Client: The target is the ascorbate-specific PTS system EIIA component: MLKYFKENDLVQFIDRTDCNWKEAIRLSCHKLLEHDYIGEDYVEGIIDCVEKYGPYIIILPHVAMPHASPVEFKINKSGIAFTKFKEPIQFPENNHVKEANLFFTVSAKDATEHLDNIVNLMELLSDESVIETLMKIDNMMDFEKLI

The starting nanobody is: EVQLVESGGGLVQPGGSLRLSCAASGRTNIILFTAWYRQAPGKGRELVAGILSSGKTNYADSVKGRFTISRDNAKNTLYLQMNSLRPEDTAVYYCVALIVDVSPDNPDDFRLIVYWGQGTLVTVSS

A model of the two together, with the target as the first chain:
């Protein structure tokens, strides 16, 4: 899975101290925008959904998975991008998990086509030692040592 | 919408055993991941044990060999068998499920949603 991110240029590291959750979502979409996986309407759609439904995108401690329904938006390619924030991103009220550093942004033309990749991603993320390792890396050089 | 309800918590002596249950109710589509997390006083939530849709299990190092996660798909119930309990296992234990929520009207319309239970307290007496 980590090799996928490098080979497709779908990984980035953000070292900012003033980033709110809306900016974090926009930044987490940057690689997918750059490589024409998604349009800007999808980015704003994710933000609108979080405002409407709360931070459903926080799926595990430390982990956010920005996504929205593909039905209303232009999705050109299915893919996943990884963004690591050095400082945790705080989200509005959540009784269980309020912050994340590891963002896995999903673009999917079809839920069925991407389900296997999401399952493989969840297999990676269910290992606490993997989460701990990803939390410690700060740059592309560190990331490449894990491949 | 899905509800998760934990049960089986309580007070137990060191070395004792408890079995936690988590019953899921409501409409569920595809469950990618279900797990037990715990939160001790003054600490963050930590993974205790998880089970993927594939059946693959993962355990925190602190509980390996003492705790066993299992599920009964027919009853939509997740279990945690906790043996050889220690005072440091004292925490509120939470059930969590990560679900692919697919619209009944359009199979291409999906969201990944996490549901948490309300928690069940486990106290290992000193």
């Amino acid at each position: 899975m980590l090799k996928y991110f490098k080979e497709n240029d779908l990984v980035q590291f953000i070292d900012r101290t003033d980033c709110n959750w809306k900016e974090a979502i926009r930044l987490s979409c940057h690689k997918l925008l750059e490589h024409d996986y998604i349009g800007e309407d999808y980015v704003e759609g994710i933000i609108d959904c979080v405002e409407k439904y709360g931070p459903y995108i926080i799926i595990l401690p430390h982990v956010a998975m920005p996504h929205a329904s593909p039905v209303e938006f232009k999705i050109n390619k299915s893919g996943i991008a990884f963004t690591k924030f050095k400082e945790p991103i705080q989200f509005p009220e959540n009784n269980h998990v309020k912050e994340a550093n590891l963002f896995f942004t999903v673009s999917a033309k079809d839920a069925t086509e991407h389900l296997d990749n999401i399952v493989n991603l969840m297999e990676l993320l269910s290992d606490e030692s993997v989460i701990e390792t990803l939390m410690k890396i700060d740059n592309m050089m560190d990331f490449e040592k894990l491949i | 919408e899905v509800q998760l309800v934990e049960s089986g918590g309580g007070l137990v002596q060191p070395g004792g055993s408890l079995r936690l249950s988590c019953a899921a109710s409501g409409r569920t589509n595809i469950i990618l991941f279900t797990a037990w997390y715990r939160q001790a006083p003054g600490k963050g939530r930590e993974l205790v044990a998880g089970i993927l849709s594939s059946g693959k299990t993962n355990y925190a190092d602190s509980v390996k060999g003492r705790f066993t996660i299992s599920r009964d798909n027919a009853k939509n119930t997740l279990y945690l068998q906790m043996n050889s309990l220690r005072p440091e296992d004292t925490a509120v234990y939470y059930c969590v499920a990560l679900i692919v929520d697919v619209s009944p009207d359009n199979p291409d319309d999906f969201r990944l949603i996490v549901y948490w239970g309300q928690g069940t307290l486990v106290t290992v007496s000193s």

Consultant: Every structure here is computed, and the binding outcomes are judged from those models rather than measured.

Client: Numbering sequentially along each chain, what does L112Q in the binder's CDR3 do?

Consultant: Predicted binding is about unchanged, so the start remains the reference, our best design so far. Like leucine, glutamine lies against the target's M65, H67 and I118, with a backbone hydrogen bond to H67. It adds hydrogen bonds to target H67 and H114, which may only repay the cost of burying a polar group.

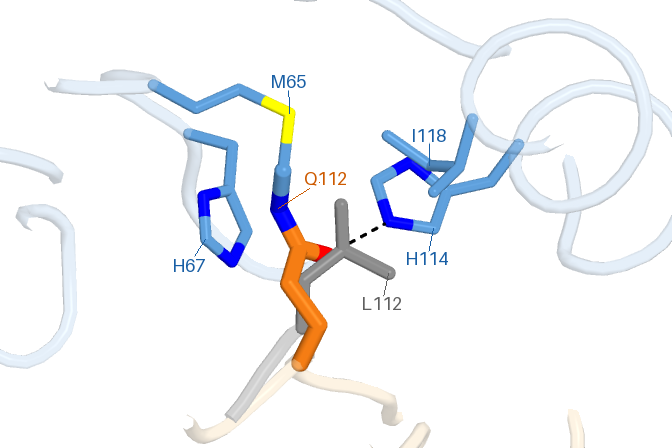
L112Q, with the old side chain gray, the new one orange, and target M65, H67, H114 and I118 blue. Only one of the repeated predictions is pictured each time, with dashes for its possible hydrogen bonds; the description keeps to bonds found in a majority of the models.

Client: What about L112I at the same position?

Consultant: It is predicted to strengthen binding greatly and becomes the reference. Isoleucine keeps the backbone bond and the packing against target M65 and I118, though not against H67. Elsewhere, binder Y37 and W116 gain contact with target L60 and P61, respectively. Branching near the backbone may steady the loop, but the contacts alone don't explain so large a gain.

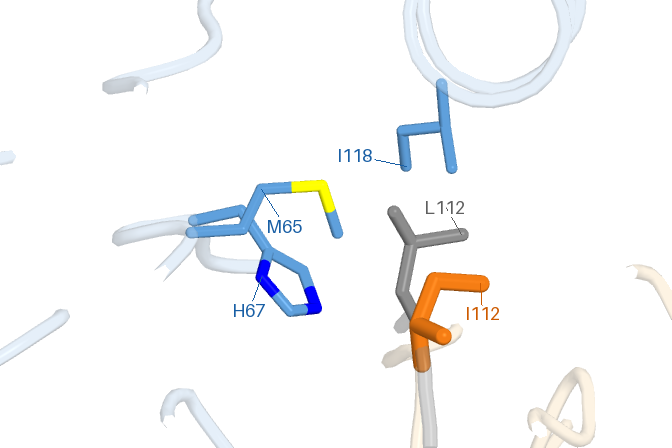
L112I beside target M65, H67 and I118.

Client: With I112 carried forward, how does L98V in CDR3 fare?

Consultant: It scores level with the reference and is not kept. Leucine spans the target's I59 and M122, whereas the shorter valine holds only M122. Binder L32 also settles against M122, perhaps making up the difference.

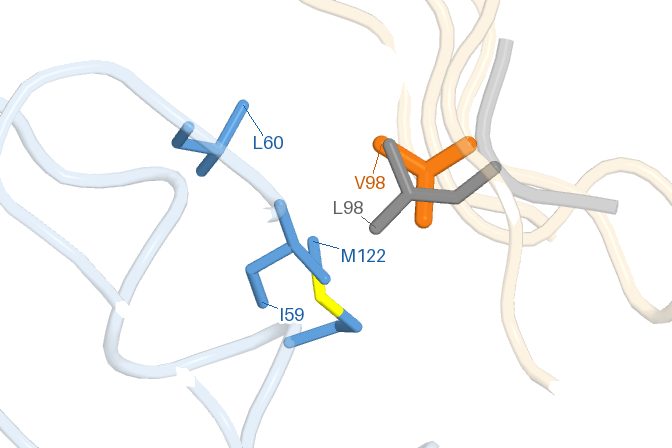
L98V with target I59, L60 and M122.

Client: And T28I, in CDR1?

Consultant: Predicted binding is essentially the same, so T28 stays. Neither residue makes steady contact with the target. The salt bridge from binder K56 to target E123 disappears in this model, which suggests that it contributes little.

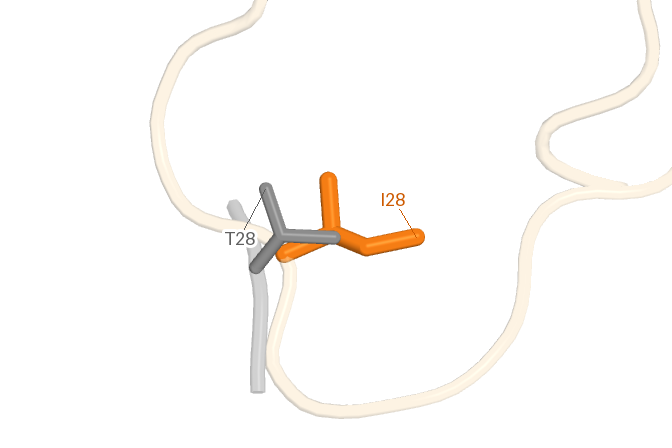
T28I, with no target residue close enough to draw.

Client: What happens with I112N in CDR3?

Consultant: This mutation is predicted to impair binding severely, and isoleucine stays. Asparagine keeps the backbone bond to target H67 and hydrogen bonds to H114, but loses I118. Binder F110 also loses target L115. A short polar side chain seems a poor substitute for hydrophobic packing here.

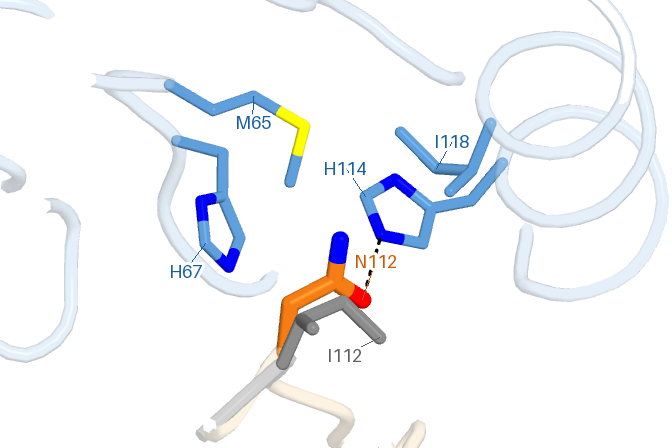
I112N among target M65, H67, H114 and I118.

Client: How does D108L, also in CDR3, compare?

Consultant: It scores below the reference and is dropped. Aspartate rests against target A111, while leucine meets V71 instead, and binder D109 loses its own contact with V71. The hydrophobic replacement may draw this stretch of loop into a less favorable position.

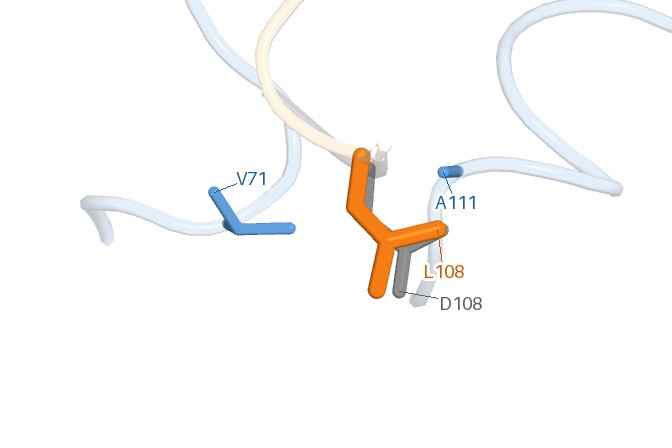
D108L with target V71 and A111.

Client: What does L32I do in CDR1?

Consultant: It leaves predicted binding about where it is, so the reference stands. Leucine only grazes the target's helical residues L115, I118 and V119. Isoleucine brushes those and M122, and such light contact probably does little to distinguish the two isomers.

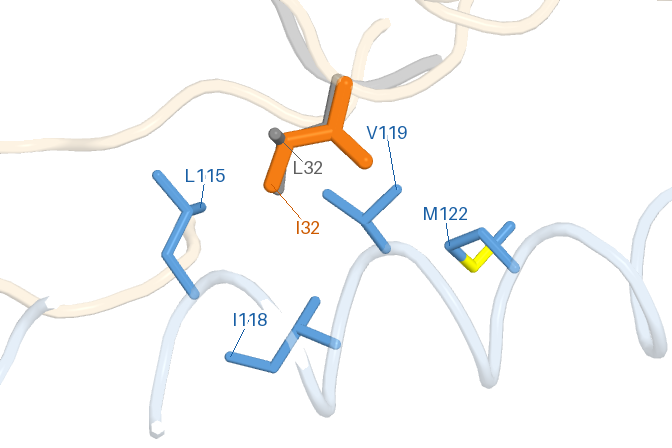
L32I near target L115, I118, V119 and M122.

Client: And the neighboring mutation, F33I?

Consultant: That variant is predicted to bind far worse, so F33 is retained. The phenyl ring reaches target L60, M122 and S126, bridging a loop and a helix, while isoleucine reaches only M122. Binder L47 and L52 also lose their respective contacts with target E128 and M122. The broad ring appears both to cover this patch and to help seat its neighbors.

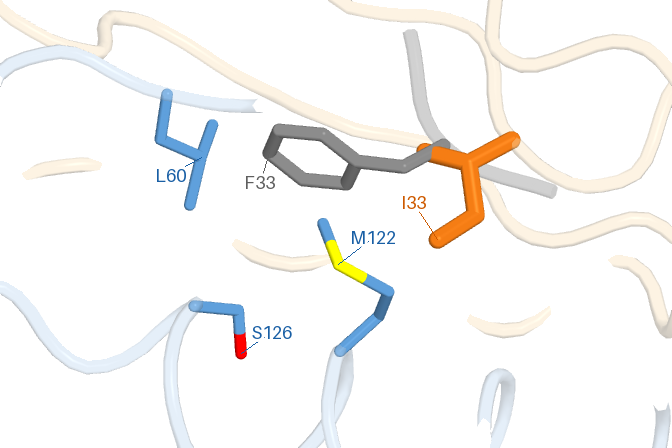
F33I against target L60, M122 and S126.

Client: Back in CDR3, what comes of R111K?

Consultant: Predicted binding is effectively unchanged, and arginine stays. Both side chains lie against the target's Y53 and Y56. A long aliphatic stem with a positive tip generally suits aromatic rings, and either residue supplies that.

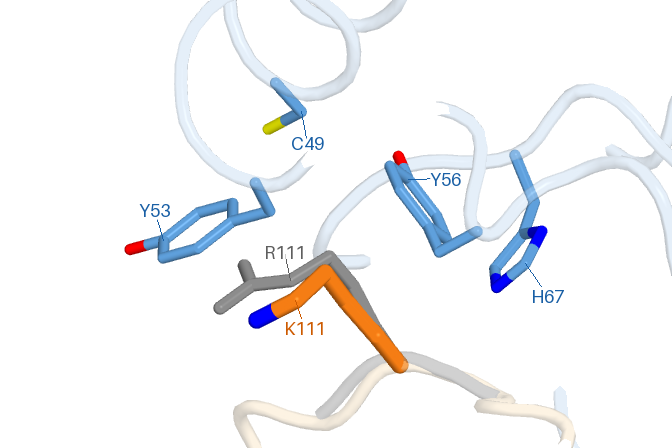
R111K with target C49, Y53, Y56 and H67.

Client: And R111D?

Consultant: It is predicted to weaken binding and is set aside. Aspartate gives up both tyrosines and merely skims target H67, A68 and S69. Together with the lysine result, this suggests that length, positive charge or both matter, though the trial cannot separate them.

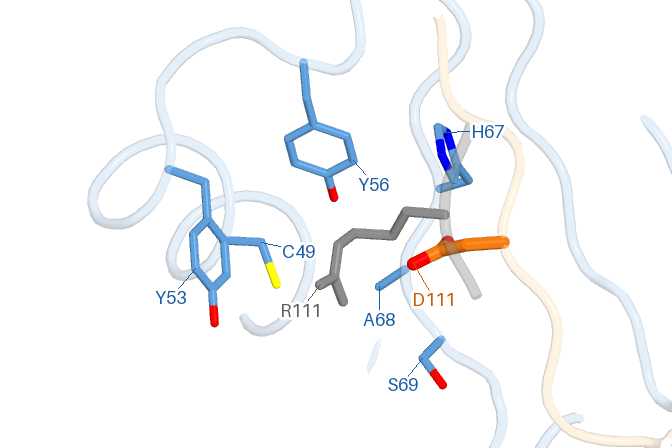
R111D with target C49, Y53, Y56, H67, A68 and S69.

Client: How does D109S in the same loop turn out?

Consultant: It scores about even with the reference, so D109 remains. Aspartate hydrogen bonds to target S69 and touches V71, but sits near the negative charge of E72. Serine makes only glancing contact with S69 and E72. Relief from repulsion may offset the lost interactions.

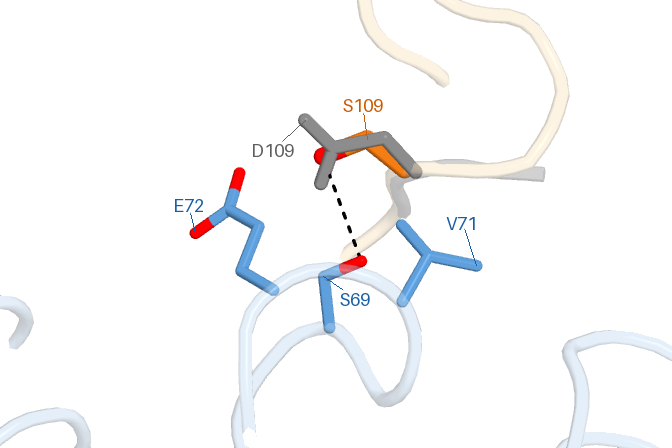
D109S beside target S69, V71 and E72.

Client: What about D105N, earlier in CDR3?

Consultant: There is no real change in predicted binding, and the mutation is not adopted. Neither aspartate nor asparagine engages the target steadily, so the charge here seems to matter little to the interface.

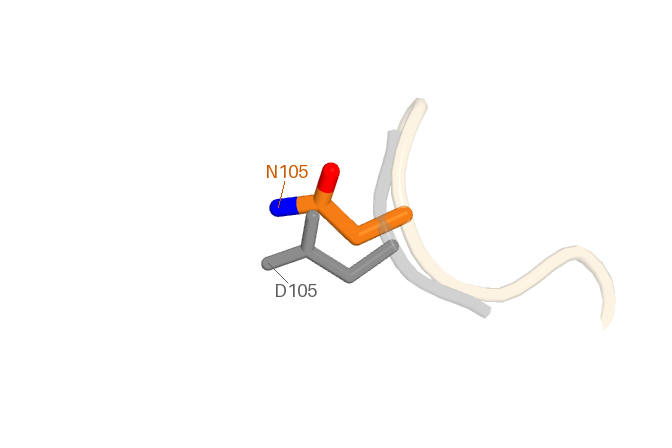
D105N, with no target residue near enough to show.

Client: What is the effect of F110I in CDR3?

Consultant: The variant is predicted to bind about as well as the reference, which keeps F110. Isoleucine covers the same target residues as phenylalanine: A111, H114 and L115. Unlike binder position 33, this site apparently accepts a hydrophobic side chain without a ring.

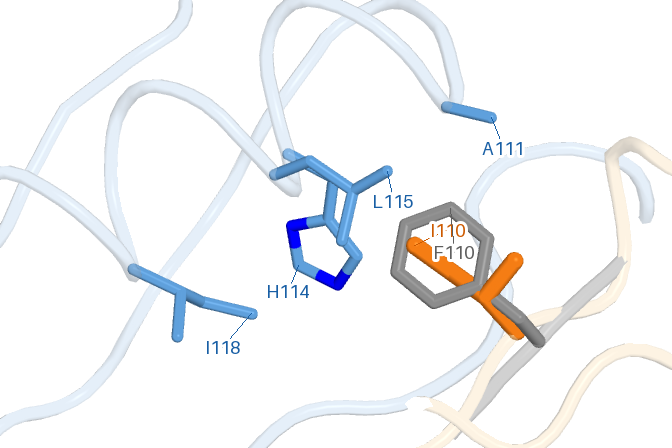
F110I with target A111, H114, L115 and I118.

Client: And L98Y, near the base of CDR3?

Consultant: Predicted binding is sharply reduced, so leucine stays. Leucine fits against target I59 and M122, but the tyrosine variant cannot be placed reliably on the target, leaving no new contacts to interpret. Since the smaller valine is tolerated, crowding by the large, polar-tipped ring is a plausible guess.

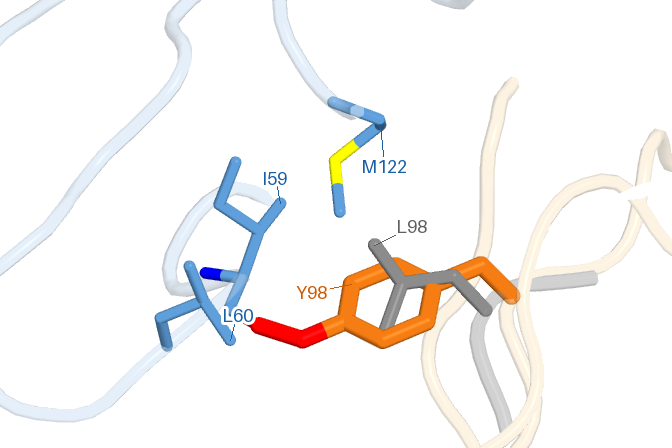
L98Y with target I59, L60 and M122.

Client: How does V114S, at the other end of CDR3, do?

Consultant: It is predicted to improve binding, and joins I112 in the new reference. Valine simply rests against target I59. Serine preserves that contact and adds a hydrogen bond to the I59 backbone. Its small hydroxyl probably helps by satisfying a main-chain polar group on this otherwise hydrophobic stretch of loop.

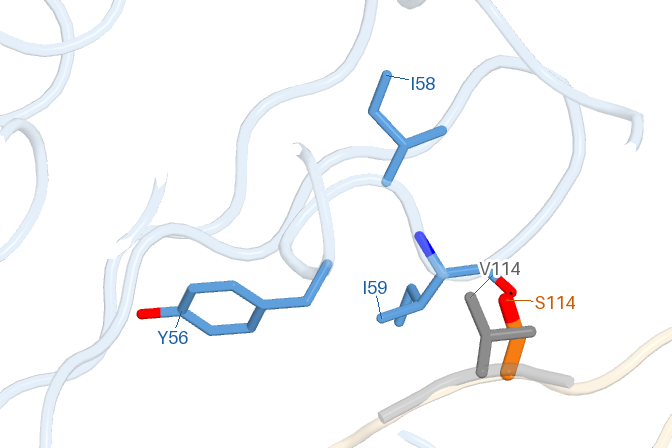
V114S alongside target Y56, I58 and I59.

Client: With S114 in place, what does I112H do?

Consultant: It scores below the reference, so isoleucine is kept. Histidine retains the contacts with target M65, H67 and I118, including the backbone bond, and adds a hydrogen bond to H114. Meanwhile binder D108 loses target A111, and binder F110 loses target L115. The polar ring may shift the loop at a cost the new bond cannot cover.

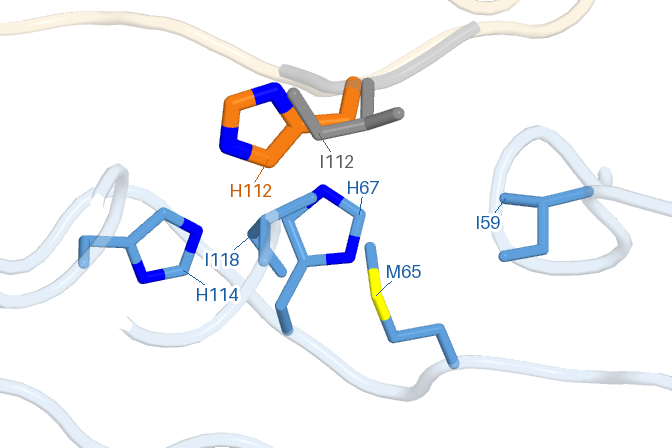
I112H among target I59, M65, H67, H114 and I118.

Client: Which design ranks highest overall?

Consultant: The L112I/V114S variant, which is predicted to bind far better than the start and has a confidently modelled interface: EVQLVESGGGLVQPGGSLRLSCAASGRTNIILFTAWYRQAPGKGRELVAGILSSGKTNYADSVKGRFTISRDNAKNTLYLQMNSLRPEDTAVYYCVALIVDVSPDNPDDFRIISYWGQGTLVTVSS

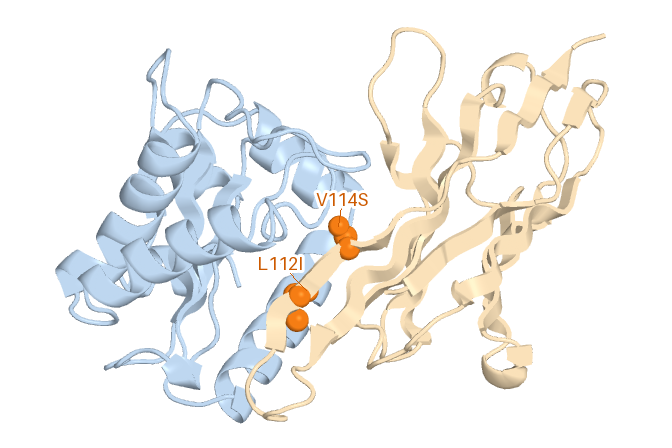
The whole final complex, with the target pale blue, the binder pale orange and the side chains that differ from the start as orange spheres.

Client: So what does this target want from a binder?

Consultant: The predictions favor well-fitted hydrophobic side chains against the target's I59, L60, M65, I118 and M122. On the binder, that means isoleucine at 112, the aromatic ring of F33, and a modest aliphatic residue, leucine or valine, at 98. They also favor arginine or lysine at 111 against the target's tyrosines, and serine at 114 to bond with the target's backbone. Position 110 takes phenylalanine or isoleucine, while the mutations tried at 28, 32, 105 and 109 make little difference.

In the model, the binder's framework residues Y37, R45, Y94 and W116 cover the target loops around P61 and H96, and its CDR2 residues L52 and N58 meet the helix around S126. No trial mutates these positions, so their preferences remain open.

The predictions argue against trading the ring at 33 for isoleucine, or placing tyrosine at 98, leucine at 108 or aspartate at 111. They also disfavor polar replacements for I112. Glutamine, asparagine and histidine each add hydrogen bonding there, yet none matches isoleucine. An extra hydrogen bond seems to help only where the site suits a polar group and the surrounding packing survives.